Editing a minibinder against a DUF5634 family protein

The target is a DUF5634 family protein from Bacillales.

Target sequence: MEFQSREEVIRDLQKQMPSIMDEFDVEEIGVYEEEGEGNHYYMGYTVRKNGHVYMINTPYVKNDKKELTQAEETWTIQEEEGESKGYRSLNEVFQKINEKTLH

Starting binder sequence: MIRVARARIVPNDSLPPDILAVEVEVVDEDGEEYTFTFLTRADRPIILLLPVDGVLYAVRFRRDGNDLEPPEINELFPRR

Modelled complex:
Amino acid sequence: MEFQSREEVIRDLQKQMPSIMDEFDVEEIGVYEEEGEGNHYYMGYTVRKNGHVYMINTPYVKNDKKELTQAEETWTIQEEEGESKGYRSLNEVFQKINEKTLH
Amino acid sequence: MIRVARARIVPNDSLPPDILAVEVEVVDEDGEEYTFTFLTRADRPIILLLPVDGVLYAVRFRRDGNDLEPPEINELFPRR
């Protein structure tokens, strides 16, 4: 695993936003970050799609220099009712979101 | 409750014309500053999601041309 600075991770997430918005047809997307317990750090996106709000994130760990590497290559979806984990790609995330919003 | 200190539409010729880039700076009750970057659709109301201090806010902006008027801020739900 290779560690990156926080700013590099944010920039990589930001670079993906236009393609995410186009491919998955979302109304709004923003980058966010959140410190976890210990050396854990969560980074990902806020998303609004079909009037519903979601937070999607993936876990990182910090080293002593506060550089980040992914703890797991999985995404979590958080919404008002709760969260679901274990999505292996953004395609899987948005497949799940689309199932919820088509009802 | 958060306060929006700045919000602006950021020009970006690399984006499709129907997509806006928006930068928002907020301040929490303790004076801590946060900067958020968003992409949103130009043909719809600008409603941005801001997670701050374990709370998710919806922040609604009105446009005046390329300027954003002061927003309405609504707390959606606390996060755990």

Every structure and binding outcome described here comes from computation, and none from experiment.

L39H with R44I appears strongly detrimental to predicted binding. Binder L39, on strand 3, lies against target M17, P18 and M21. Histidine keeps these neighbours but brings a polar ring into a nonpolar patch, a plausible cost. In the binder loop, I44 rests on target E27, which arginine only grazed, while binder R41 loses its hold on target M21. The two edits cannot be judged separately, and the starting design remains the current lead.

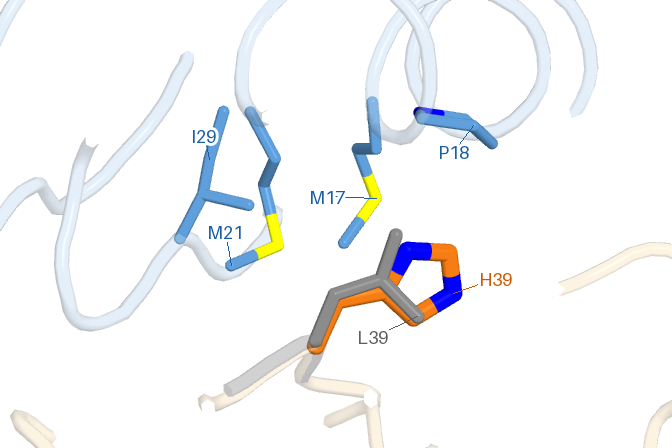
L39H beside target M17, P18, M21 and I29, with the old side chain in gray, the new one in orange and target residues in blue. Here and below, any dashes link polar atoms that lie close in one sampled model; some don't hold up in repeat predictions, and the text doesn't count them.

If L39K and F77L are made, the binder is predicted to bind the target much worse. K39 keeps the backbone hydrogen bond to target I29 and still meets M17, but gives up P18 and M21. On binder strand 7, F77 covered target V53, E79 and E80, whereas the smaller leucine reaches just E80. Lost packing at either site could be responsible. Neither edit is kept.

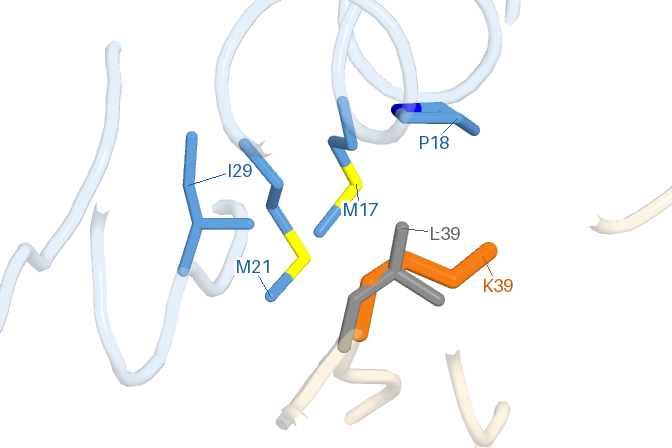
L39K beside target M17, P18, M21 and I29.

Carrying L39M and L49F, the binder is greatly impaired in modelled binding relative to the current lead. M39 is nonpolar yet loses target M21, suggesting that shape matters here too. On binder strand 4, F49 gains a backbone hydrogen bond to target T46 but no longer nestles against E28, T46 or V47. Binder I47 also loses its backbone hydrogen bond to target R48, perhaps because the bulky ring displaces the strand.

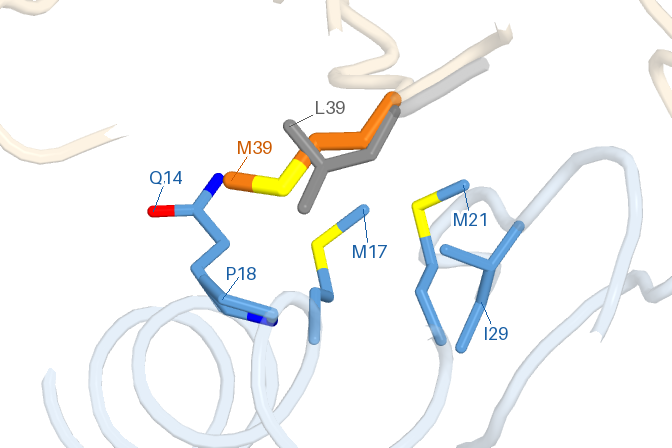
L39M with target Q14, M17, P18, M21 and I29.

L49N with L56H yields a mutant expected to grip the target less firmly than the current lead. N49 hydrogen-bonds to target T46 and still touches V53, but leaves E28, V47 and R48. On binder strand 5, H56 adds target Y32 to the existing M55 contact, while binder P51 comes away from target T46 and M55. The new contacts seem a poor exchange for the lost packing.

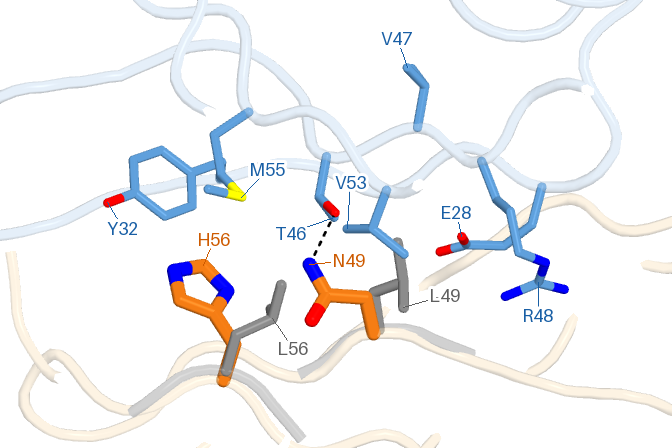
L49N and L56H with target E28, Y32, T46, V47, R48, V53 and M55.

F38I with P70A appears beneficial to predicted binding. On binder strand 3, I38 stays against target E28 and releases G30. Nearby, binder T40 switches its hydrogen bond from the backbone of target E27 to E28. Binder loop position 70 has no lasting target contact before or after. Beta-branched isoleucine suits a strand and may steady this one, though either edit could supply the gain. This mutant becomes the current lead.

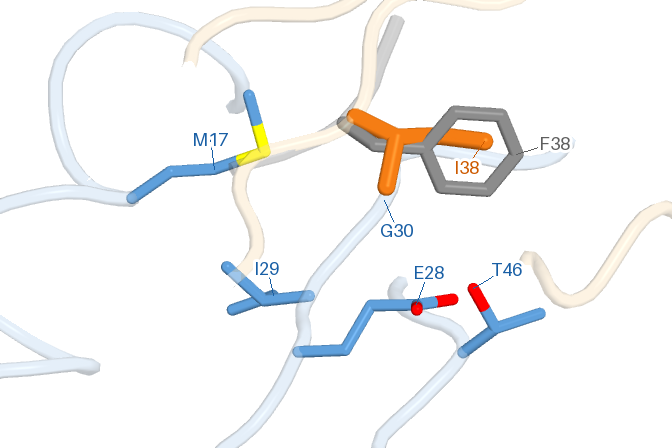
F38I with target M17, E28, I29, G30 and T46.

If L48R and F77L are made, the binder is expected to bind far worse. On binder strand 4, R48 forms a salt bridge with target E28, which leucine only brushed. L77 keeps target E80 and picks up M55, but again loses E79. Binder R41 also stops resting on target E27, and binder R79 leaves target M55. The salt bridge apparently cannot offset these losses, and both edits are dropped.

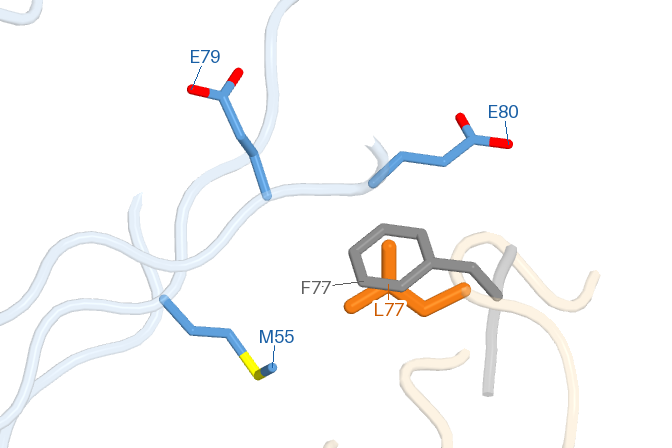
F77L beside target M55, E79 and E80.

With L39Y and L49I, the binder is severely impaired in computed binding relative to the current lead. Y39 retains target M17, P18 and M21 and the backbone bond to I29, but loses leucine's snug fit against I29. I49 trades contact with target R48 for E28, and binder P51 loses target T46. Both sites may prefer the shape of leucine, although this mutant cannot divide the blame.

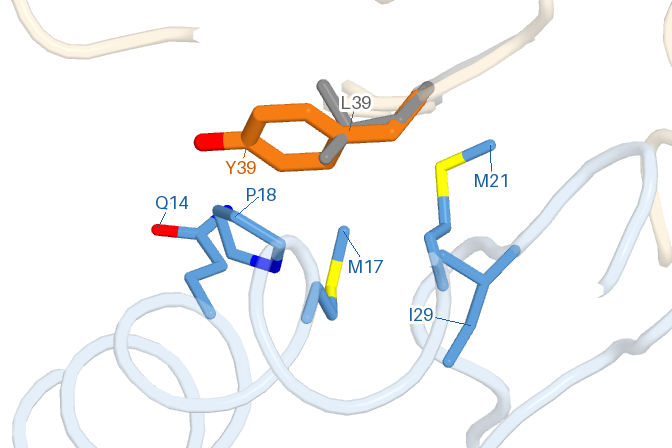
L39Y with target Q14, M17, P18, M21 and I29.

L15F with R41F yields a binder predicted to hold the target much less firmly than the current lead. In a binder loop, F15 meets target P18 just as leucine did. The larger change is on strand 3, where binder R41 hydrogen-bonded to the backbone of target M21 and V26 and paired its own backbone with E27. F41 still lies against target M21 and E27, but all those bonds vanish. A phenyl ring cannot replace arginine's hydrogen-bond donors, which likely explains much of the loss.

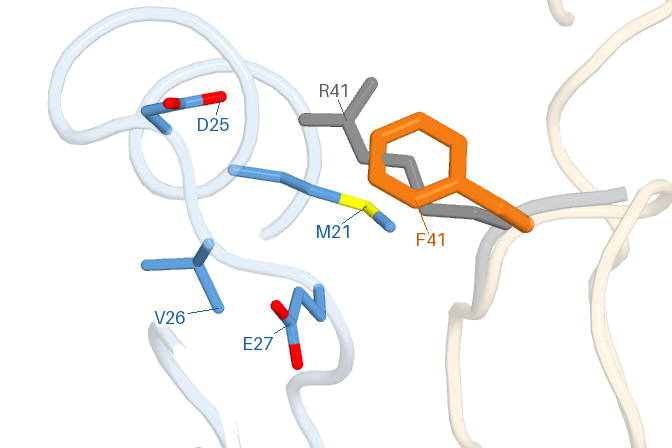
R41F beside target M21, D25, V26 and E27.

T37Y with I38S appears inconsequential for predicted binding. On binder strand 3, Y37 settles against target Q14 and M17, which threonine only skimmed, and forms a backbone hydrogen bond with V31. S38 replaces packing against target E28 with a hydrogen bond, while binder T40 loses its own bond to that residue. Gains and losses may cancel, and the current lead stands.

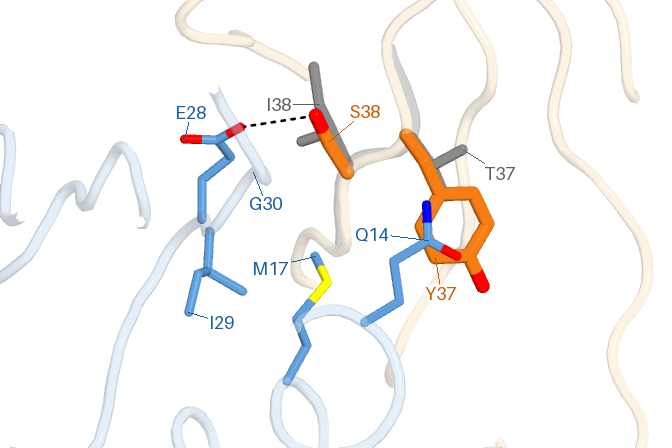
T37Y and I38S with target Q14, M17, E28, I29 and G30.

If V55I and P78R are made, the binder is predicted to bind the target better. Neither binder position 55, on strand 5, nor 78, on strand 7, is in sustained contact with the target before or after. Binder R41 even loses its hydrogen bond to the backbone of target M21, so the contacts do not explain the gain. Replacing proline might let strand 7 adopt a more regular shape, but that is conjecture. Both edits join the current lead.

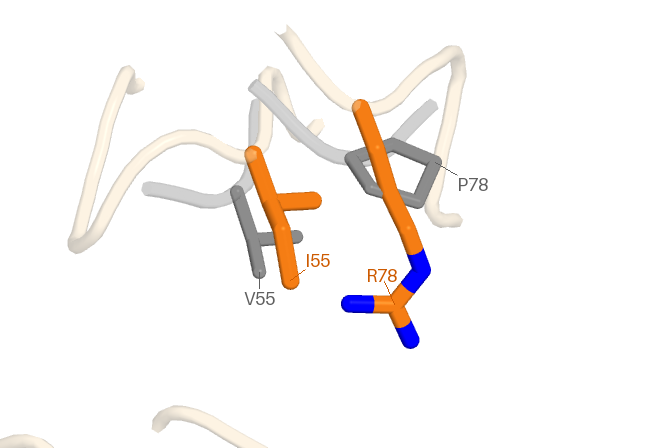
V55I and P78R, with no target residue near enough to be drawn.

Carrying T37P and A58N, the binder is essentially unchanged in modelled binding relative to the current lead. P37 exchanges threonine's hydrogen bond to target Q14 for close contact with Q14 and V31, plus a backbone bond to V31. On binder strand 5, N58 reaches target R48 with a hydrogen bond where alanine made no regular contact. Binder T40 loses its bond to target E28, possibly offsetting these additions. Neither edit is carried forward.

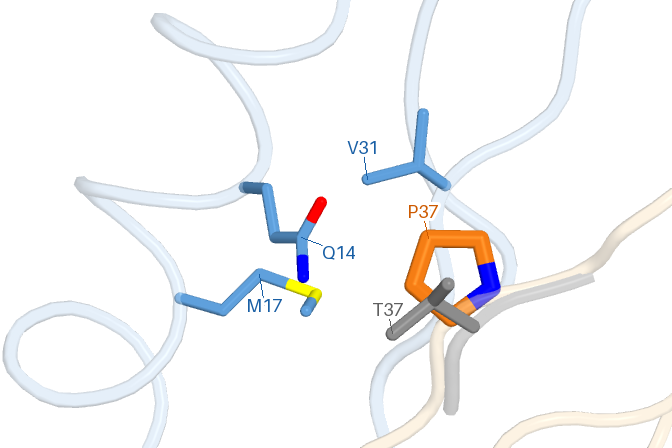
T37P beside target Q14, M17 and V31.

I38E with R44Y yields a mutant computed to grip the target far less firmly than the current lead. E38 touches target G30, but puts a negative charge beside target E28, where isoleucine used to sit. In the binder loop, Y44 leans on target E27 more fully than arginine did. Binder T40 loses its bond to target E28, and binder R41 swaps packing against target M21 for a bond to its backbone. Repulsion between the glutamates is the likeliest cause, though it is not isolated.

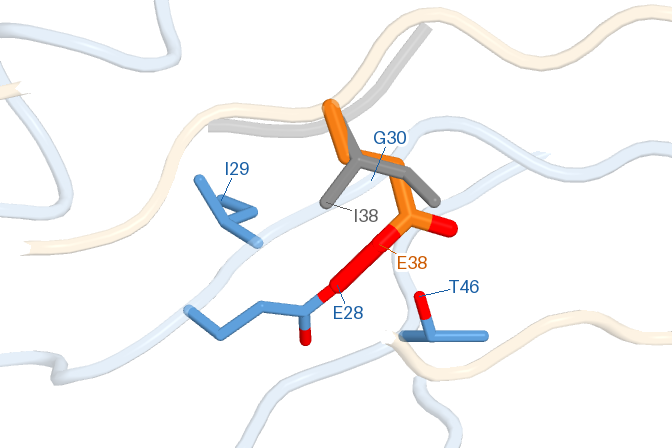
I38E with target E28, I29, G30 and T46.

V4I with P71T appears to make little difference to predicted binding. Binder position 4 is on strand 1 and position 71 is in a loop, and neither engages the target consistently with the old or new side chain. The interface contacts stay the same, as does the current lead.

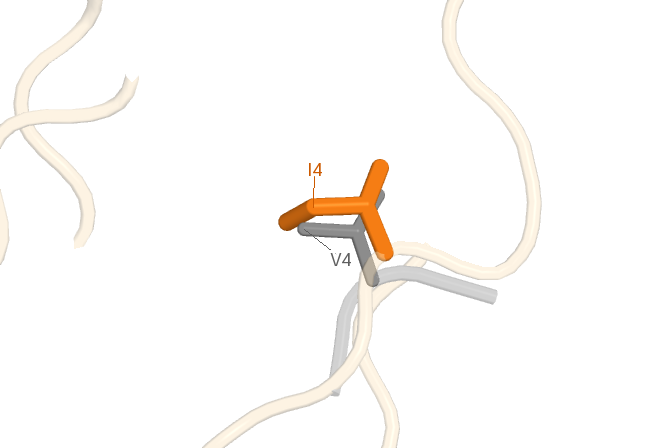
V4I, with no target residue near enough to be drawn.

If G54P and F77M are made, the binder is expected to bind about equally well. In a binder loop, P54 gives up glycine's faint contact with target E34, and neighbouring binder D53 brings its like charge near that glutamate. M77 loses target M55, as does binder P51, but keeps target E79 and E80. Long, flexible methionine may cover enough of what the ring covered. The edits are not adopted.

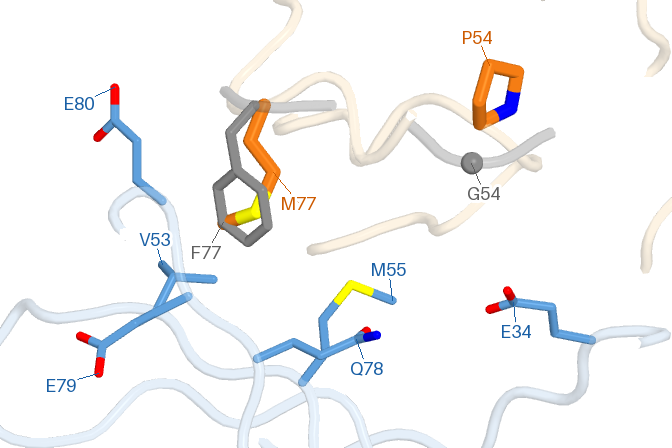
F77M and G54P with target E34, V53, M55, Q78, E79 and E80.

With I19V and F77Y, the binder is about level with the current lead in computed binding. On binder strand 2, the shorter V19 still reaches target M21. Y77, like methionine, lets go of target M55 while staying against E79 and E80. These conservative edits seem to preserve the useful contacts without adding any, and the current lead stays.

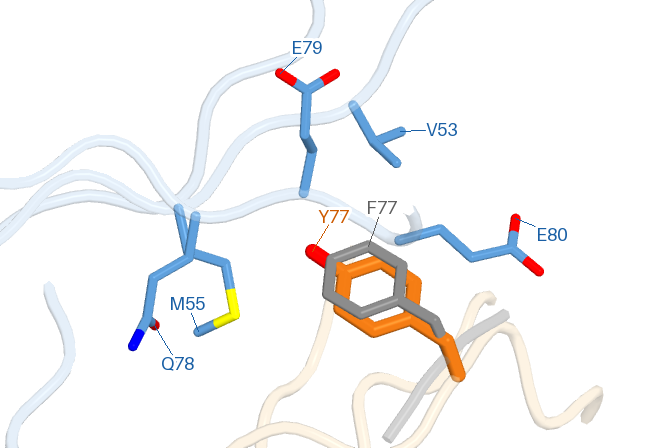
F77Y with target V53, M55, Q78, E79 and E80.

L15A with L48I yields a binder predicted to grip the target less firmly than the current lead. A15 no longer reaches target P18, whereas I48, like leucine before it, only skirts target E28 and R48. Losing the nonpolar cover over target P18 is therefore the more probable cause. Both edits are set aside.

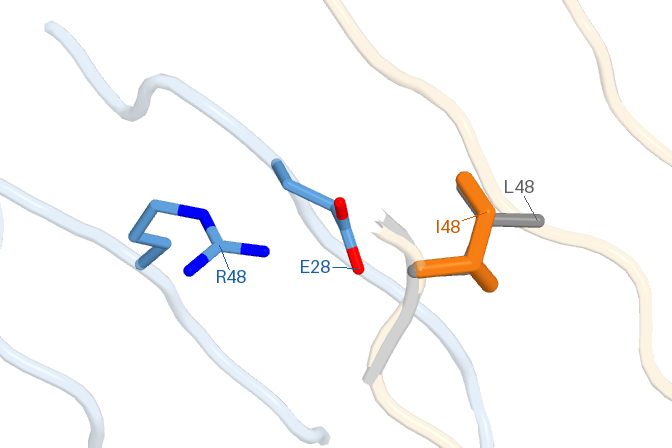
L48I beside target E28 and R48.

The best design overall carries F38I, V55I, P70A and P78R. It is predicted to bind better than the starting design, and its interface is modelled with confidence.

Final binder sequence: MIRVARARIVPNDSLPPDILAVEVEVVDEDGEEYTFTILTRADRPIILLLPVDGILYAVRFRRDGNDLEAPEINELFRRR

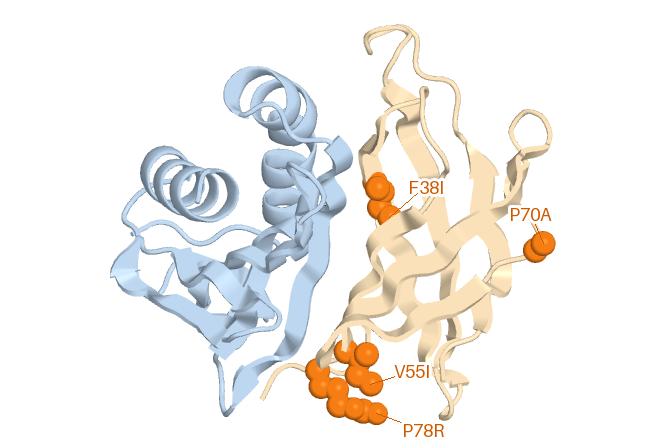
The whole final complex, with the target in pale blue, the binder in pale orange and side chains that differ from the start as orange spheres.

The predictions favor a binder whose strand 3 pairs with the target backbone at E27 and I29, while nonpolar side chains cover the target's helical patch of M17, P18 and M21. Leucine looks best at binder position 39: mutants with histidine, lysine, methionine or tyrosine there all fare much worse, though each carries a second edit. Binder position 41 seems to need hydrogen-bond donors like arginine's to reach the backbone of target V26. Binder position 15 appears to need enough nonpolar bulk to reach target P18, and either isoleucine or valine serves at 19. At binder position 38, isoleucine belongs to an improved design and serine is tolerated alongside T37Y, but a negative charge next to target E28 is best avoided.

Across the target's strands, the predictions favor leucine at binder position 49, against target T46, R48 and V53, over phenylalanine, asparagine or isoleucine, again on the evidence of paired edits. Binder P51, L56 and L76 extend this nonpolar surface over target Y32, V53 and M55, and binder R79 forms a salt bridge with target E34. Binder position 77 accepts phenylalanine, tyrosine or methionine, which all span target E79 and E80, while leucine misses E79 and appears only in much poorer mutants. Added hydrogen bonds and salt bridges bring no reliable predicted gain, so the favored binder keeps its backbone pairing and close nonpolar fit and does not trade them for new polar contacts.